A carrier domain-containing protein from Ereboglobus presents a mixed chemical problem: on its largely helical site, hydrophobic side chains lie among acidic ones. A binder must cover the greasy surface without burying charges that lack partners. Here a 94-residue helical minibinder undergoes successive swaps, with each variant compared against the running best, initially the starting design. All structures and binding changes are computed, not measured.

Target sequence: MSPQQPDTNPSEKLSRYEPEVREAYARYCETGDVDAVQIVIIAMVREHLPKPSDAPITDEQKLVEDLGYDSLAVAEVVFAIEDTFGLRIETSEIMQISTVGSLKEFIAKKLGPKNE

Starting binder: RLELLPLFAPLLPYLTIFYSREPPDAGPEEIEKNFKEAVEIYRERASKKERETFRKFRKKVRERLEKLPGPSGRKYSPEEVQEVAEEVLEEMLQ

## Variant 1: A38F, Y42A, R43K, R55S

There is reason to expect that A38F, Y42A, R43K and R55S together make binding stronger. In the binder's second helix, A38 has no steady contact, whereas F38 lies against the target's L72, A75 and F79. A42 still touches target F79 but loses the tyrosine's hydrogen bond to target E76. In the third helix, S55 now bonds to that glutamate, giving up the arginine's salt bridge to target E47. K43 keeps the bridge to target E82.

The pose shifts, and binder Y19 gains a hydrogen bond to target D70. Added hydrophobic burial plausibly helps, though no swap is isolated. All four carry forward.

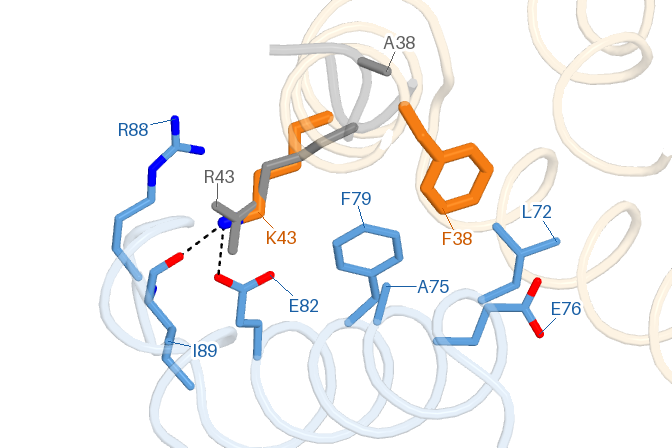
R43K and A38F near target L72, A75, F79 and E82, with old side chains gray, new ones orange and target residues blue. Each close-up shows one of several predicted models, with close polar atoms joined by dashes; some don't hold up in repeat predictions, and the text doesn't count them.

## Variant 2: R51E, S55T

With R51E and S55T, engagement with the target likely fades sharply. No reliable pose emerges. In the running best, the binder's R51 rests on target F79 and pairs with D83, so a glutamate would set acid against acid. Threonine keeps the hydroxyl that S55 offers target E76, but its methyl may crowd the site. Neither swap is kept.

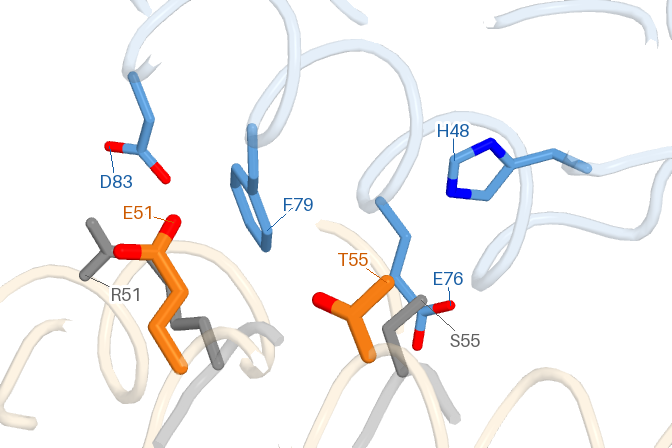
R51E and S55T laid onto the earlier pose, near target H48, E76, F79 and D83.

## Variant 3: V39L, A42L

Per the model, V39L and A42L probably impair recognition severely. Binder L39 adds the target's A75 and I94 to valine's contacts with F79 and T91, and binder L42 stays on target F79. Elsewhere, however, binder Y19 loses its bond to target D70, F35 leaves target T91, and R58 leaves target A73. The extra bulk may wedge the surfaces apart, despite the added local contacts. Both swaps are dropped.

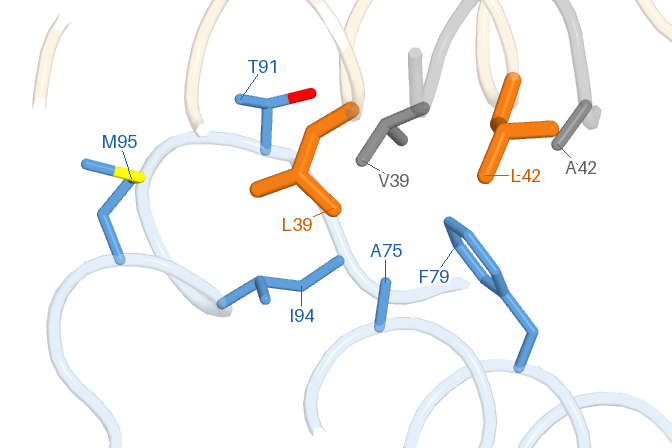
V39L and A42L beside target A75, F79, T91 and I94.

## Variant 4: R51H, R58V

Carrying R51H and R58V, the design is probably a far weaker binder than the running best. Its placement is uncertain. The binder's R58 normally stretches across target L72 and A73 and bridges both D70 and E76. Valine has neither that reach nor that charge, and a mostly neutral histidine is a poor substitute for R51 at target D83. Both arginines stay.

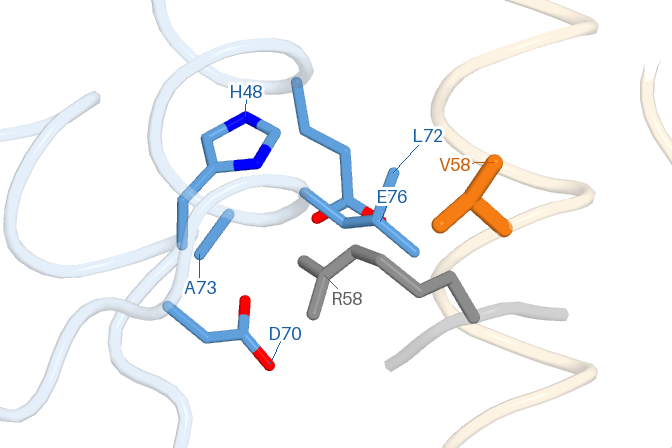
R58V near target D70, L72, A73 and E76.

## Variant 5: F18L, Y19I

For F18L with Y19I, predicted affinity falls far below the running best. In the binder's first helix, F18 covers target S71 and L72, while leucine reaches only L72. Isoleucine cannot make Y19's hydrogen bond to target D70 and only grazes D70 and L72. Binder F54 picks up target L72, but R51 slips off target F79. The smaller side chains seem to leave this edge underfilled, and both are rejected.

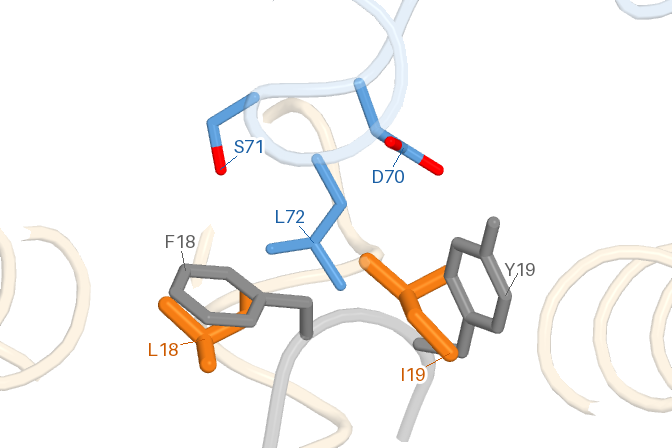
F18L and Y19I beside target D70, S71 and L72.

## Variant 6: K48P, K59M

The modelled effect of K48P and K59M on binding is an improvement. Binder P48 touches target D83, as the lysine does. Binder M59 stays against target H48 but loses the lysine's hydrogen bond, and binder E52 gains a salt bridge to target R16. Proline may steady the start of the third helix, and methionine may cover the histidine ring without burying a charge. The pair joins the running best.

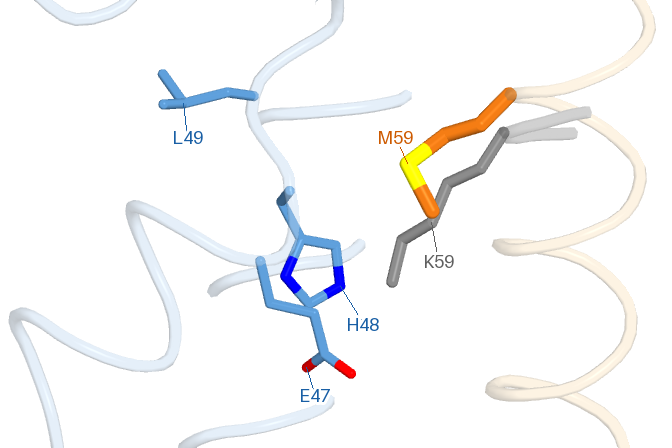
K59M near target E47, H48 and L49.

## Variant 7: F18R, R62K

F18R and R62K can be expected to make binding much weaker. The model cannot settle on a complex. Arginine at binder position 18 would bring charge onto the target's hydrophobic L72. The binder's R62 touches target P50, bonds to the G68 backbone and pairs with D70; lysine keeps the charge but may not span all these partners. Neither swap survives.

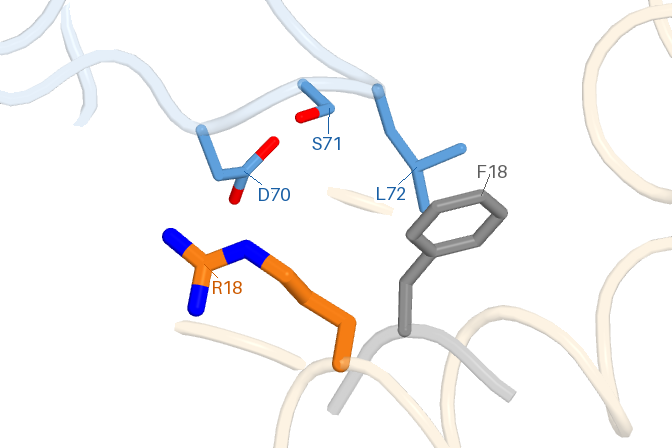
F18R laid onto the earlier pose, near target D70, S71 and L72.

## Variant 8: L15F, R58Y

The L15F, R58Y variant's engagement with the target likely drops steeply. No dependable binding arrangement appears. Binder L15 only brushes target L72, and a ring there may not fit. Tyrosine at binder position 58 offers length and a hydroxyl, but no positive charge for target D70 and E76. The running best stands.

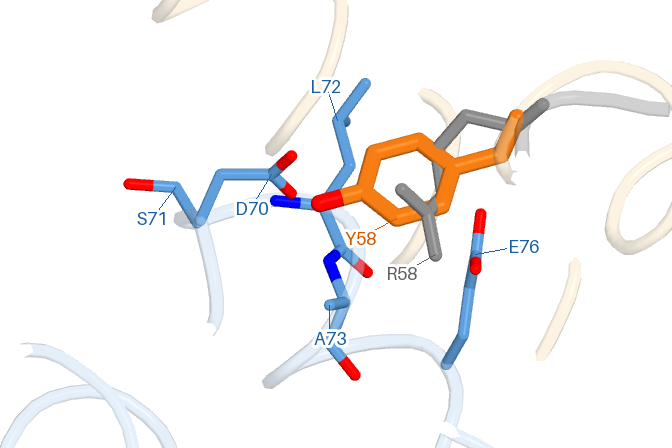
R58Y laid onto the earlier pose, near target D70, L72, A73 and E76.

## Variant 9: R51E, E52R, R58P, E66N

In the model, R51E, E52R, R58P and E66N probably do heavy damage to recognition. The pose is unresolved. Binder E51 would face the target's acidic D83, and binder R52 its basic R16. Proline removes R58's salt bridges and may kink the third helix, while binder E66 has only a faint contact with target K51 to lose. Blame cannot be divided, and all four are discarded.

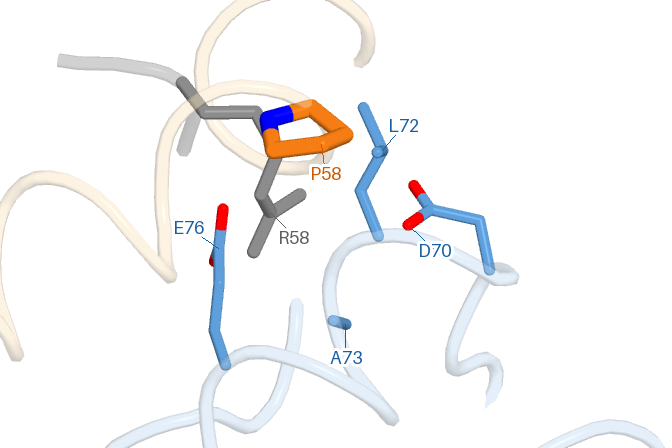
R58P laid onto the earlier pose, near target D70, L72, A73 and E76.

## Variant 10: F35H, R51F

With F35H and R51F, the binder probably holds far more weakly than the running best. It finds no convincing position. Binder F35 nestles among the target's S71, A75, T91, I94 and M95, a largely nonpolar pocket that likely suits the smaller, polar histidine poorly. Phenylalanine at binder position 51 could cover target F79 but cannot pair with D83. Neither is retained.

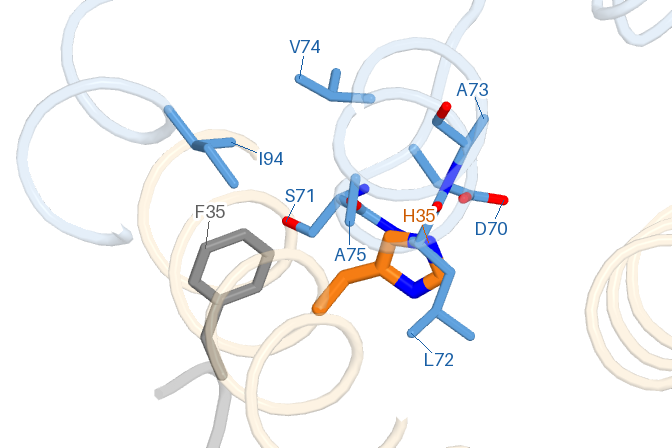
F35H laid onto the earlier pose, near target S71, A75 and I94.

## Variant 11: F35R, R51F, E52H, E66H

Under F35R, R51F, E52H and E66H, computed affinity is greatly diminished. The complex is too uncertain to read new contacts from. Binder R35 would push a charge toward target I94 and M95, and F51 again forfeits the bridge to target D83. The histidines replace binder glutamates near target R16 and K51, with unknown individual effects. The set is dropped.

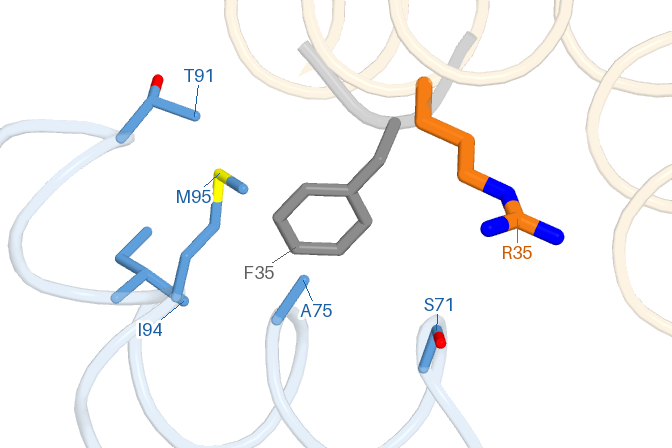
F35R laid onto the earlier pose, near target A75, T91, I94 and M95.

## Variant 12: F18Y, F35Y

The predicted effect of F18Y and F35Y is a large reduction in binding. No trustworthy pose results, although each swap adds only a hydroxyl. The binder's F18 lies on target S71 and L72, and its F35 in the pocket by target I94 and M95. At least one site may lack room or a partner for that polar group. Both phenylalanines remain.

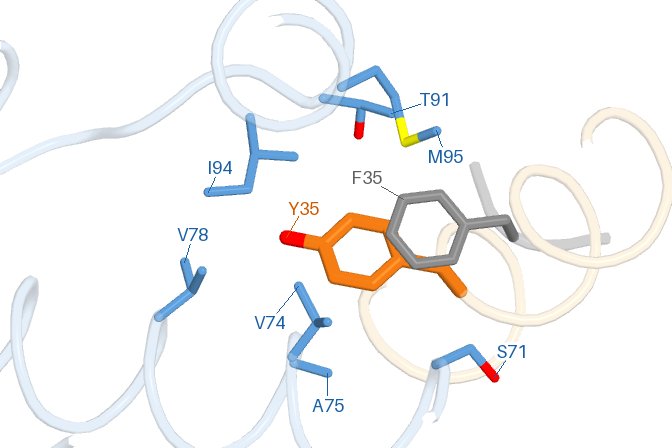
F35Y among target S71, A75, T91, I94 and M95.

## Variant 13: F18L, R62L

There are grounds to expect much weaker binding from F18L and R62L. Binder L18 again reaches only target L72. Binder L62 hardly meets target D70 and loses the arginine's salt bridge, along with its hold on target P50 and G68. New contacts from binder Y14 to target S71 and L72 apparently cannot compensate, and binder P48, E52 and S55 also lose contacts. Both swaps are set aside.

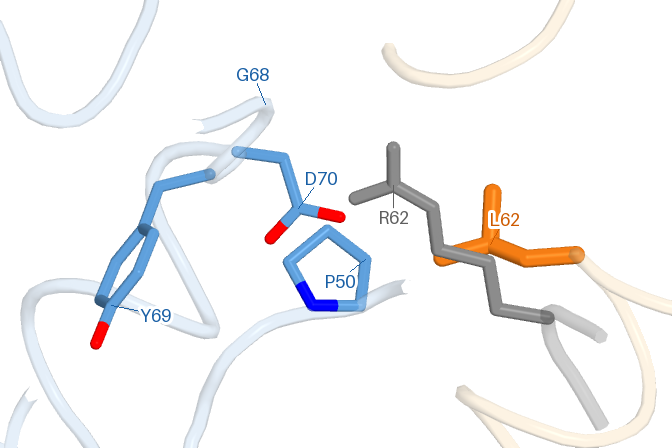
R62L near target P50, G68, Y69 and D70.

## Variant 14: R1S, E52Q

With R1S and E52Q, engagement with the target likely intensifies. Binder position 1 makes no steady contact as either residue, and Q52 trades the salt bridge to target R16 for a glancing touch. The contacts do not explain the gain, though they suggest that this bridge is dispensable. Both swaps carry forward.

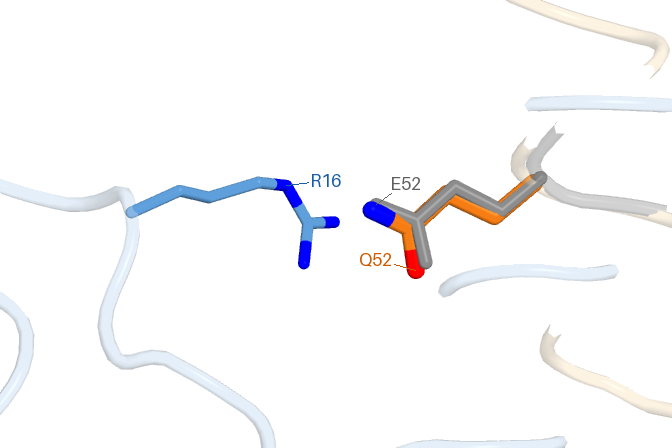
E52Q beside target R16.

## Variant 15: K36L, K43Y, S55N, R58K

According to the model, K36L, K43Y, S55N and R58K probably impair recognition greatly. No credible pose is found. Binder L36 alters a contact with target T91, and Y43 cannot form the lysine's salt bridge to target E82. Asparagine may be too large where binder S55 bonds to target H48 and E76. Binder K58 remains positive but lacks arginine's broad head for bridging two acids. None is kept.

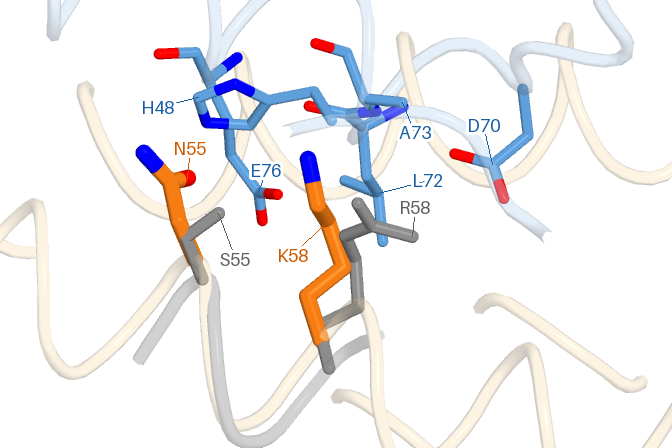
R58K and S55N laid onto the earlier pose, near target H48, D70 and E76.

## Variant 16: E63R, E66D

Carrying E63R and E66D, the design probably binds about as well as the running best. Where binder E63 has no steady contact, R63 bonds to the backbone of target L49 and P50 and touches P52. Binder D66 loses a marginal contact with target K51. Exposed bonds at the rim may gain little over bonds to water. The running best is unchanged.

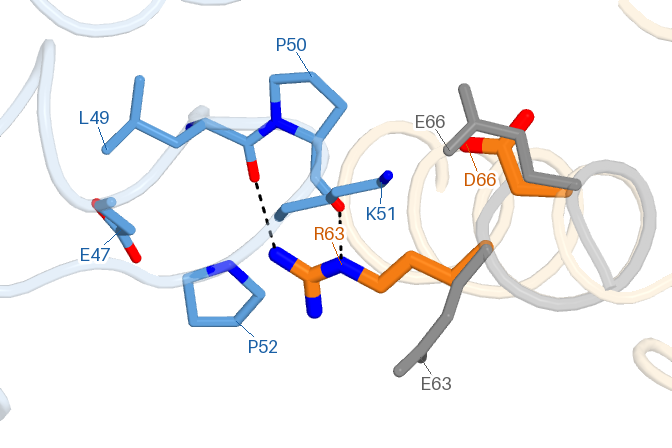
E63R and E66D near target L49, P50, K51 and P52.

## What the target asks of a binder

The best design overall is variant 14, which combines A38F, Y42A, R43K, R55S, K48P, K59M, R1S and E52Q. It has a confidently modelled interface and is predicted to bind far better than the start.

Final binder: SLELLPLFAPLLPYLTIFYSREPPDAGPEEIEKNFKEFVEIAKERASPKERQTFSKFRMKVRERLEKLPGPSGRKYSPEEVQEVAEEVLEEMLQ

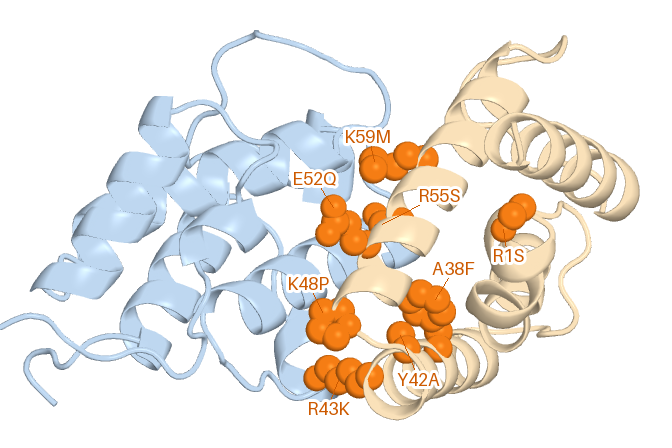
The final complex, with the target pale blue, the binder pale orange and side chains that differ from the start as orange spheres.

Every variant combines swaps, so preferences at single positions are inferences. The predictions favor a hydrophobic core of binder phenylalanines: F18 on target S71 and L72, F35 in the pocket by I94 and M95, and F38 across L72, A75 and F79. Beside them, the compact V39 and A42 suit target F79.

Around that core, they favor long, positive side chains facing the target's acids: binder K43 at E82, R51 at D83, R58 between D70 and E76, and R62 at D70. Hydroxyls on binder Y19 and S55 supply hydrogen bonds to target D70 and E76, and binder M59 covers target H48.

They disfavor shrinking the core rings or making them polar, enlarging positions 39 and 42 together, and replacing the arginines at 51, 58 and 62, even with lysine where it is tried. Extra contacts at the rim offer little predicted benefit.